The target is TsaB, the type 1 dimerization subunit of the tRNA (adenosine(37)-N6)-threonylcarbamoyltransferase complex.

Target sequence: MSILAIDTVGIGSSIAIVDYDGNCFVERNSASNSHAESFFKTLNTLFNKYNYNYDKIDHLAVVVGPGSFTGIRVGISAAQGINLATNKPLYGVSALEVQAYAISLLCANSKKNIRAIIKNAQGFYTQLFDFNLLPLSGPTAACDPGHATSSTHMDCNLNASHAGLLVHYRLKNKQKLNEVEALYLNEPQYMKLL

Starting nanobody, numbered sequentially along the chain: QVQLQESGGGLVQPGGSLRLSCAASGSTSGIGSMGWYRQVPGKERELVATIDIVGEGPFADSARGRFTISRGNAKNTVYLQMNNLKPEDTAVYYCWSGGFYDPGSETWGQGTQVTVSS

The predicted pose of the binder on its target:
């Protein structure tokens, strides 16, 4: 199974293909804006570089947040457009669970809980997972990510390949996959900020 | 299955440099991340640095800026360049590899001693 993964919610956007064997092919969008045109240029570059097309893609994955409002909408809209045009199944993953998964791959098994922490303009997005990647808390926005000596966090540079690998892992192990639902943790101004 | 062989350890003076190497052999197609942990007697192994198949990975705060991790062209070898070594870096350094996407799939090397003293 091959997966086209889309991540436009973090600093810098990227698109990746994860093939049947789990090999990753990544293209980063070096442009500073989150326009749909820039996204499809990046996708065309990725397809041409690695000789891919939609017929070779079996599944779609998109990072649904948390992140910038505009970044979330660009990524989800692009993924939904591809889903509609190709009828390929589309799954959503949060940036927090992608980070927890990446930590679990980059570090030896410590049996400690994993705390995902993503910096944003107003503070941090955070979520706690056990060492088997089961969520122990909901995703939250906070001014302080908290210190927990009983949990693991580490900075790692994520890209769309980590989202694709998480979906590949869940498909391979017959685990639950989510439909696309945008994850907004910063409410509109008419609602009091939390 | 996967076997990891470290080399490059030894005795060095403070401020000196060492380059650790780790070569994987056996069933290497399942290797995802590779990297280095270290252990002082009586303490748990601690991460030094790891690197995934696309060249990304974490560093311990104590290693950031002084150590560099890299991966060989065939992706079966990982290197740790250690510069400006301090007595606190004295430990047994273990090569580690993780599976492609299975968190519990891992292999350890036998370890190589690094000693920093005058």
């Amino acid at each position: 199974m091959s997966i086209l993964a889309i991540d436009t919610v973090g600093i810098g956007s990227s698109i990746a293909i994860v093939d049947y064997d789990g090999n990753c092919f990544v293209e980063r969008n070096s442009a500073s804006n989150s326009h749909a045109e820039s996204f499809f240029k990046t996708l065309n570059t990725l397809f041409n570089k690695y000789n891919y097309n939609y017929d070779k893609i079996d599944h779609l994955a998109v990072v649904v947040g948390p992140g910038s409002f505009t970044g979330i909408r660009v990524g989800i809209s692009a993924a939904q457009g591809i889903n509609l045009a190709t009828n390929k199944p589309l799954y959503g993953v949060s940036a927090l669970e992608v980070q927890a998964y990446a930590i679990s791959l980059l570090c030896a098994n410590s049996k400690k809980n994993i705390r995902a922490i993503i910096k944003n303009a107003q503070g941090f997005y955070t979520q706690l997972f056990d060492f088997n990647l089961l969520p122990l808390s909901g995703p939250t926005a906070a001014c302080d990510p908290g210190h927990a000596t009983s949990s693991t966090h580490m900075d790692c540079n994520l890209n769309a390949s980590h989202a694709g690998l998480l979906v590949h892992y869940r498909l391979k192990n017959k685990q639950k996959l989510n439909e696309v639902e945008a994850l907004y943790l910063n409410e509109p101004q008419y609602m009091k900020l939390l | 299955q996967v076997q990891l062989q470290e080399s490059g350890g030894g005795l060095v003076q403070p401020g000196g440099s060492l380059r650790l190497s780790c070569a994987a052999s056996g069933s290497t197609s399942g290797i995802g991340s590779m990297g280095w942990y270290r252990q002082v007697p009586g303490k748990e192994r601690e991460l030094v640095a790891t690197i995934d198949i696309v060249g990304e990975g974490p560093f311990a705060d104590s290693a950031r800026g002084r150590f560099t991790i890299s991966r060989g062209n065939a992706k079966n070898t990982v290197y740790l360049q250690m510069n400006n070594l301090k007595p606190e870096d004295t430990a047994v350094y273990y090569c580690w590899s993780g599976g492609f996407y299975d968190p519990g799939s891992e292999t350890w090397g036998q370890g190589t001693q690094v000693t920093v003293s005058s």

All structures and binding effects here are model predictions, and experiments might show otherwise.

With E106L in place, the binder is predicted to fall far short of the template (the best design so far, initially the starting one). Glu106 in CDR3 hydrogen-bonds to the backbone of target Asn109. A leucine side chain cannot do this, which may be why the mutant has no reliable pose.

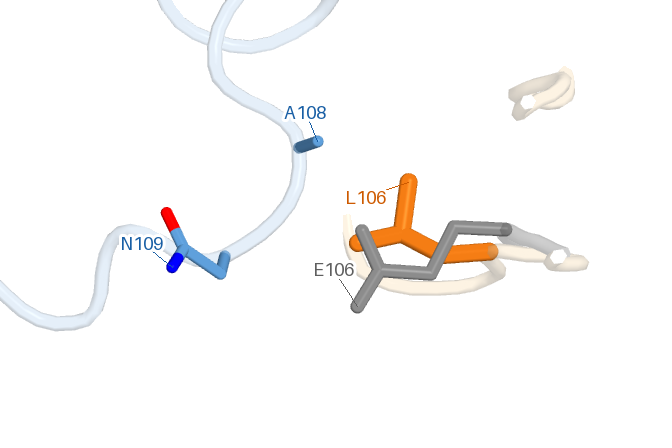
E106L near target Ala108 and Asn109, with the old side chain gray, the new one orange and target residues blue. Here and below, any dashes link polar atoms that lie close in one sampled model; a bond that most other predictions lack is treated as absent in the text.

The substitution modeled next is P58E, and it appears to impair binding severely. Pro58 in CDR2 rests against target Leu106 and Met154. The mutant cannot be placed with confidence, plausibly because a charged side chain suits this nonpolar patch poorly.

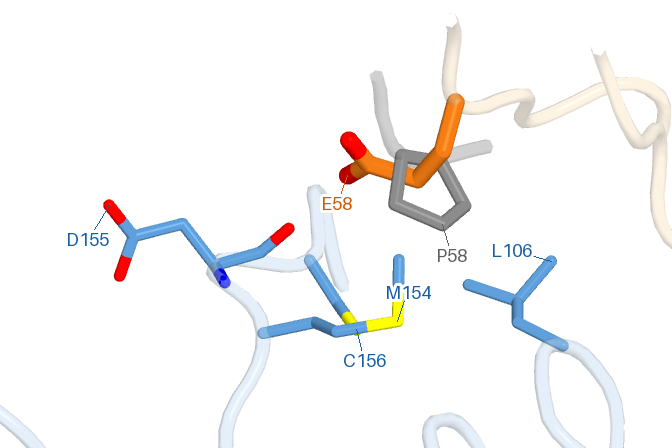
P58E near target Leu106, Met154, Asp155 and Cys156.

The W96L mutant is expected to lose much of its affinity. Trp96 in CDR3 covers target Leu106, Cys107 and Ala108, where a helix gives way to a loop. No dependable pose emerges with leucine, which is hydrophobic but probably too small to span this stretch.

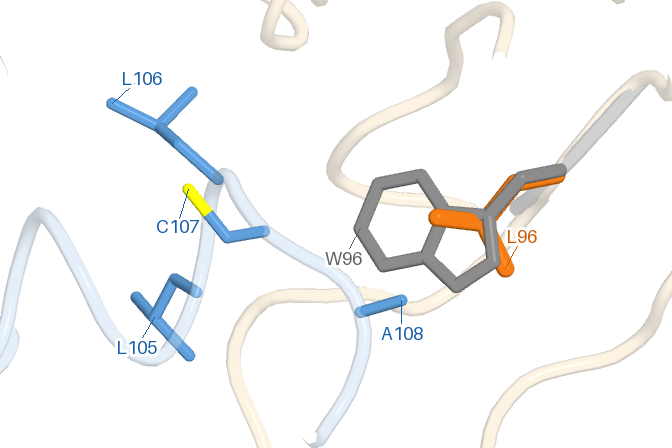
W96L laid onto the template's pose, near target Leu105 through Ala108.

In the Y101D mutant, the binder's predicted hold on the target is stronger. The CDR3 tyrosine lies against target His168, Tyr169 and Lys172, with a backbone hydrogen bond to the target's own Tyr101. Aspartate instead hydrogen-bonds to His168 and forms a salt bridge with Lys172, suggesting that this helix face prefers an acidic partner. Binder Val54 also gains contact with target Cys24, and binder Phe100 with target Asp21 and His168. This mutant becomes the template.

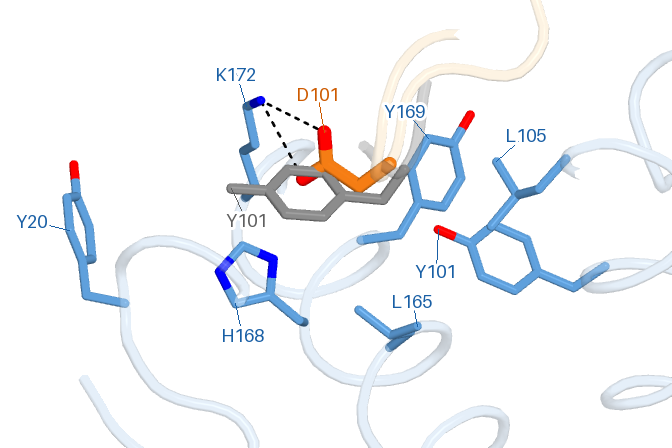
Y101D near target Tyr101, His168, Tyr169 and Lys172.

Against the template, the S33A mutant wins on predicted affinity by a wide margin. Ser33 in CDR1 touches target Leu106 and hydrogen-bonds to the backbone of Leu105. Alanine gives up that bond and nestles against both leucines, where a small nonpolar group seems the better fit. Binder Val54 now reaches target Val26, and the backbones of binder Phe100 and Asp101 bond to target Tyr101 and Asn173, respectively. S33A is carried forward alongside Y101D.

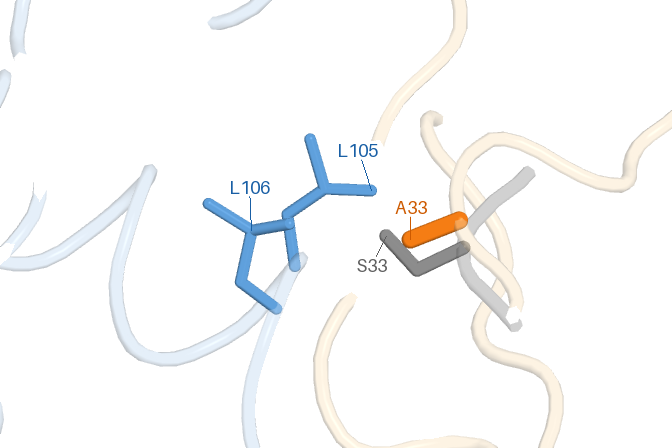
S33A near target Leu105 and Leu106.

With A33Q, D52N, D102N and P103W in place, the binder is predicted to underperform the template badly. In the template, Ala33 meets the target's leucine pair, Asp52 in CDR2 hydrogen-bonds to target His162, and Pro103 in CDR3 fits against target Tyr101, Ser104, Leu133 and Tyr169. Asp102 only grazes the target. Larger side chains at 33 and 103 may crowd the interface, but the pose is too uncertain to tell.

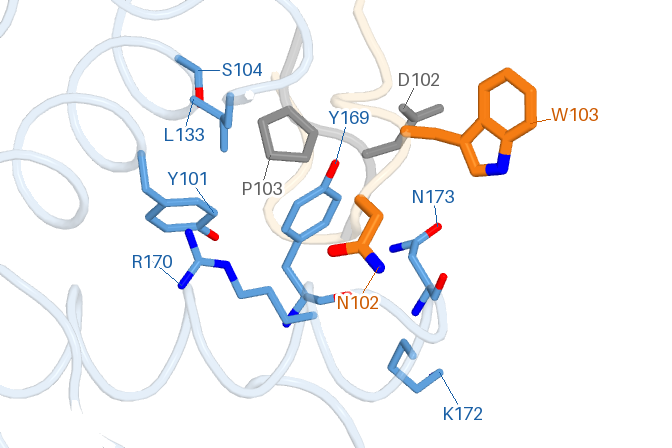
P103W and D102N laid onto the template's pose, near target Tyr101, Ser104, Leu133 and Tyr169.

Modeled together, A33S, G99R, F100P and D101Y appear to impair binding greatly, and no trustworthy pose results. The substitutions at 33 and 101 undo both earlier gains. Binder Phe100 also gives up the ring that contacts target Asp21, Gly22, Leu165 and His168, while a bulky arginine replaces Gly99 beside target Leu105. Any of these could contribute.

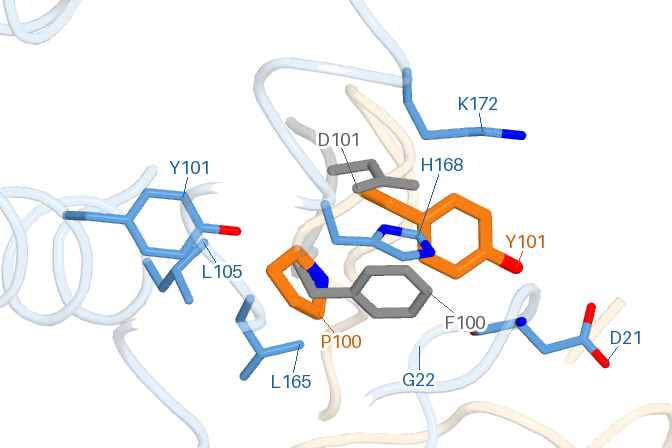
D101Y and F100P near target Asp21, Gly22, Leu165, His168 and Lys172.

The D102N mutant is expected to keep roughly the affinity of the template, which is retained. Either side chain at this CDR3 position only brushes target Tyr169, so the charge probably matters little.

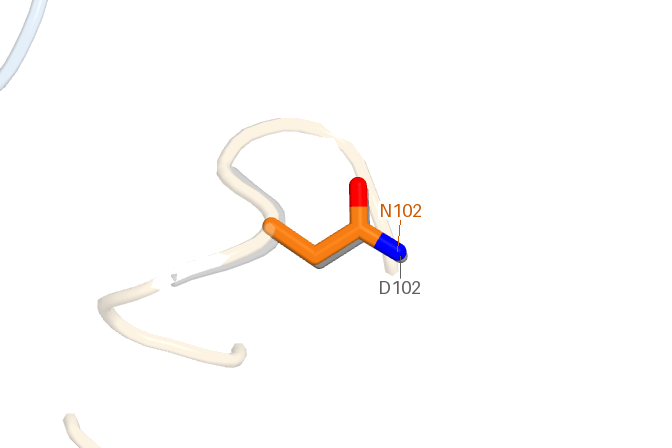
D102N, with no target residue close enough to be drawn.

In the mutant combining V54A, P58N, D101W and G104A, the predicted hold on the target is much weaker. Binder Ala54 keeps target Cys24 but loses Val26, while Asn58 retains the proline's neighbors. Trp101 still touches target Lys172 but lacks the salt bridge and the hydrogen bond to His168. Binder Ala33 also loses target Leu106. A new backbone bond from binder Ala104 to target Asn109, and added contacts through binder Asp52 and Ile53, apparently fail to compensate.

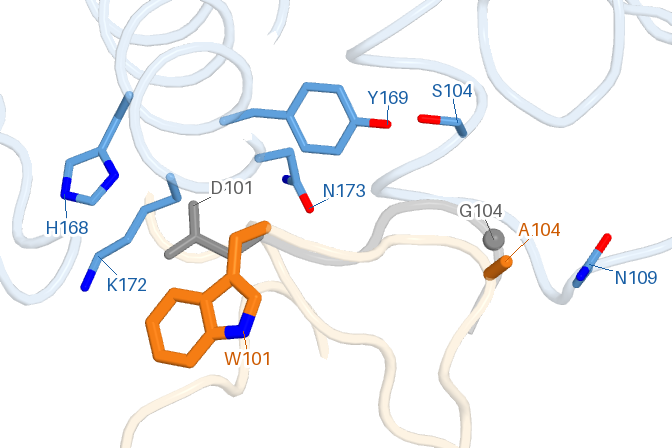
D101W and G104A near target Ser104, Asn109, His168 and Lys172.

Against the template, the mutant carrying A33R, E56G, P58D and G104E loses heavily on predicted affinity. Glycine removes the salt bridge between Glu56 in CDR2 and target Arg28. Charges arrive at binder positions 33 and 58, both facing nonpolar target residues, and at 104, previously at the fringe of the interface. Without a credible pose, these effects cannot be separated.

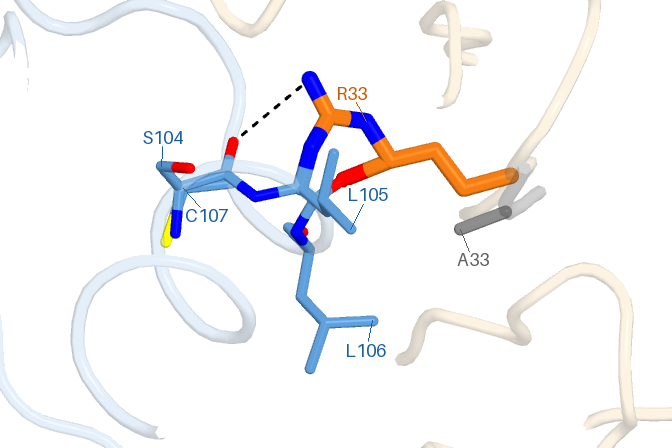
A33R near target Ser104, Leu105, Leu106 and Cys107.

With D101V in place, the binder is predicted to do far worse than the template. Valine keeps the contact with target Lys172 and the backbone bond to Asn173, but forms neither the salt bridge nor the hydrogen bond to His168. Binder Glu106 also slips off target Ala108. This single substitution suggests that the carboxylate at 101 supplies something nonpolar contact cannot.

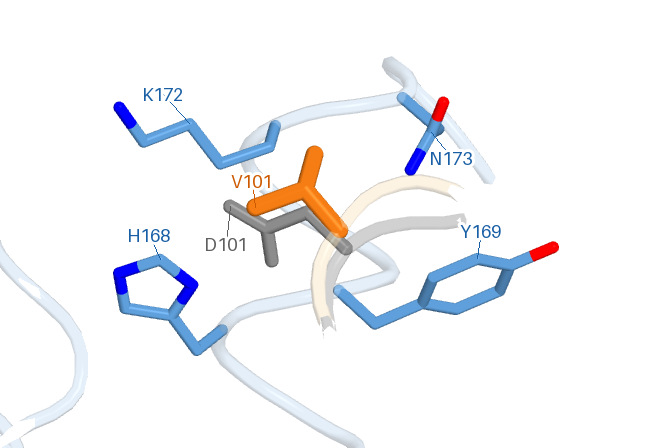
D101V near target His168, Tyr169, Lys172 and Asn173.

When G32R, E56L, G99A and D101E are modeled, binding appears greatly impaired. The pose shifts, with binder Arg32 bonding to the backbone of target Asp21 and Ala99 making no steady contact. Leu56 trades the salt bridge with target Arg28 for contact with His162. Glu101 keeps the bridge to target Lys172 but not the bonds to His168 and Asn173. Binder Phe59 and Phe100 gain contacts, but Ala33, Asp52 and Val54 lose target Leu105, His162 and Cys24, respectively. The cost seems spread across the interface.

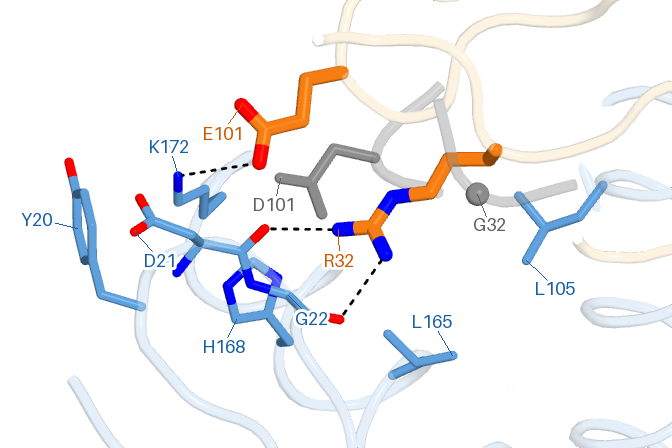
D101E and G32R near target Asp21, Gly22, His168 and Lys172.

The mutant with G32E, F100L, D101Y and P103L is expected to lose a great deal of affinity. It places a charge at binder position 32 near target Leu105 and replaces the CDR3 residues that grip the helix bearing target His168, Tyr169 and Lys172. Restoring tyrosine at 101 is a likely contributor, though the model settles on no firm pose.

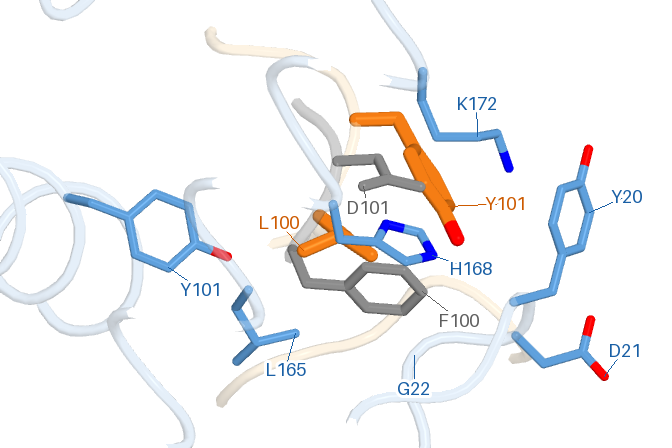
D101Y and F100L laid onto the template's pose, near target Asp21, Leu165, His168 and Lys172.

In the F100P mutant, the computed hold on the target is far weaker. Phe100 spans target Asp21, Gly22, Leu165 and His168, and its backbone bonds to target Tyr101. Proline, lacking both the aromatic ring and a backbone NH, only skims the surface. Binder Ala33 also loses target Leu105, and binder Asp101 its backbone bond to target Asn173, so Phe100 probably helps seat the surrounding loops.

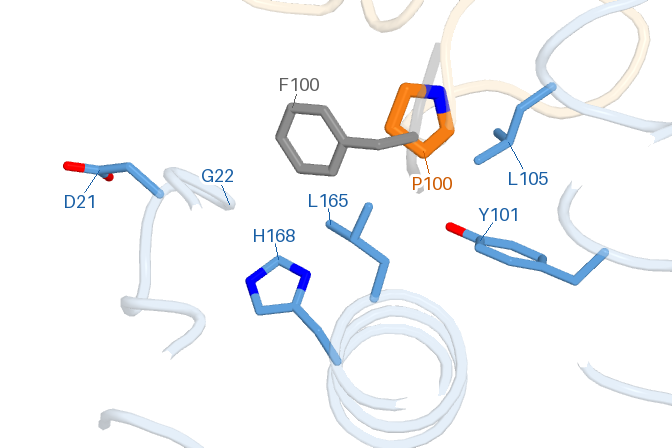
F100P near target Asp21, Gly22, Tyr101, Leu165 and His168.

Against the template, the mutant with I53V, G98N, D101E and D102N wins on predicted affinity. Val53 in CDR2 meets target Cys24, whereas isoleucine only grazed Gly22. Asn98 in CDR3 hydrogen-bonds to the backbone of target Ser104 and Leu105, where glycine made little contact. Glu101 keeps the bonds to target His168 and Asn173 and lies against Lys172, though without a salt bridge. Asn102 stays peripheral and had little effect alone. Capping of the target helix by Asn98 is a plausible benefit, but it is not tested separately. All four substitutions enter the template.

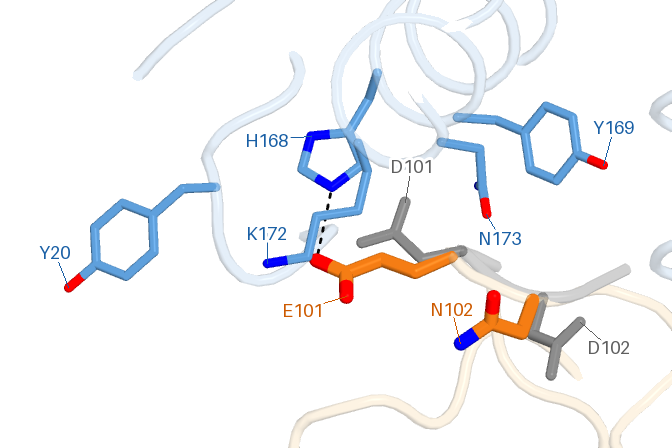
D101E and D102N near target His168, Tyr169, Lys172 and Asn173.

With G32Y, A33L, G99L and E101G in place, the binder is predicted to trail the template by far. Binder Tyr32 makes extensive new contact, including hydrogen bonds to target Ser161 and His162, but the pose shifts. Leu33 keeps only target Leu105, Leu99 finds no steady partner, and Gly101 loses target His168 and Lys172. Binder Tyr37, Thr50 and Asp52 lose their hydrogen bonds to target Ala108, Leu106 and His162, respectively, although Tyr37 and Asp52 find others. The new contacts seem not to repay the displaced ones.

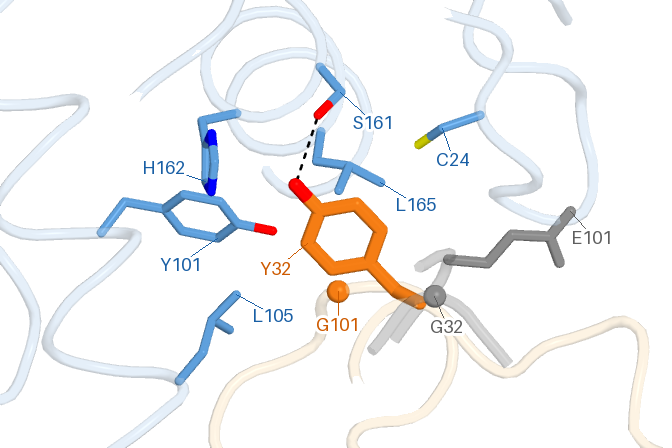
E101G and G32Y, with the old binder laid onto the new pose, near target Tyr101, Leu105, Ser161 and His162.

Modeling S29L, V54I, F100Q and P103T gives a mutant whose binding appears severely impaired and whose pose is unresolved. Binder Ser29 only skirts target Asp21, and isoleucine enlarges the side chain facing target Cys24 and Val26. Polar residues replace the rings of binder Phe100 and Pro103, perhaps the costlier changes, though none is isolated.

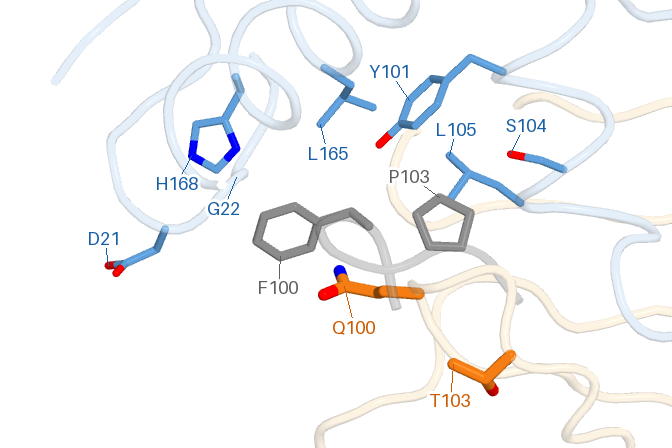
F100Q and P103T near target Tyr101, Ser104, Leu165 and His168.

The best design overall carries S33A, I53V, G98N, Y101E and D102N relative to the start. It has a confidently modeled interface and is predicted to bind far better than the starting nanobody.

Final sequence: QVQLQESGGGLVQPGGSLRLSCAASGSTSGIGAMGWYRQVPGKERELVATIDVVGEGPFADSARGRFTISRGNAKNTVYLQMNNLKPEDTAVYYCWSNGFENPGSETWGQGTQVTVSS

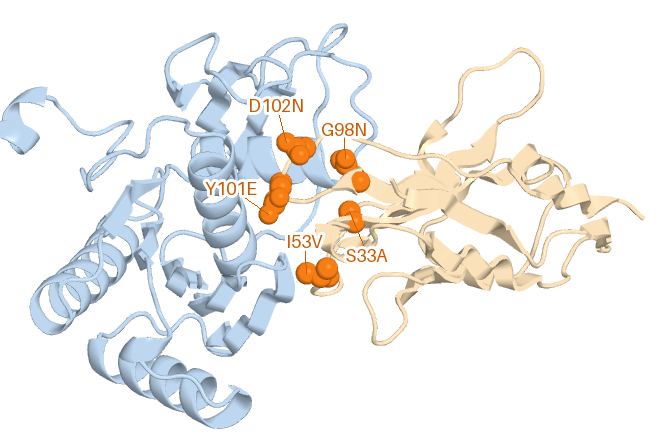
The final complex, with the target pale blue, the binder pale orange and side chains that differ from the start as orange spheres.

The predictions favor a binder that closely covers target Leu105 through Ala108, with a small nonpolar alanine at 33, proline at 58 and a broad tryptophan at 96. Binder Tyr37, Thr50 and Asn98 add hydrogen bonds to the target backbone in this region, and glutamate is preferred to leucine at 106. Against target Leu165, His168 and Lys172, the favored pair is phenylalanine at 100 and an acidic residue at 101, with Pro103 against target Tyr169. In CDR2, the best design has valines at 53 and 54 on the strand bearing target Cys24, Asp52 at target His162 and Glu56 at target Arg28, though none of these is tested alone. Position 102 accepts aspartate or asparagine. The predictions disfavor charge at 58, a smaller side chain at 96, proline at 100 and nonpolar or aromatic residues at 101. Bulk at 32, 33, 99 or 103 also looks risky, but that evidence comes only from combined substitutions.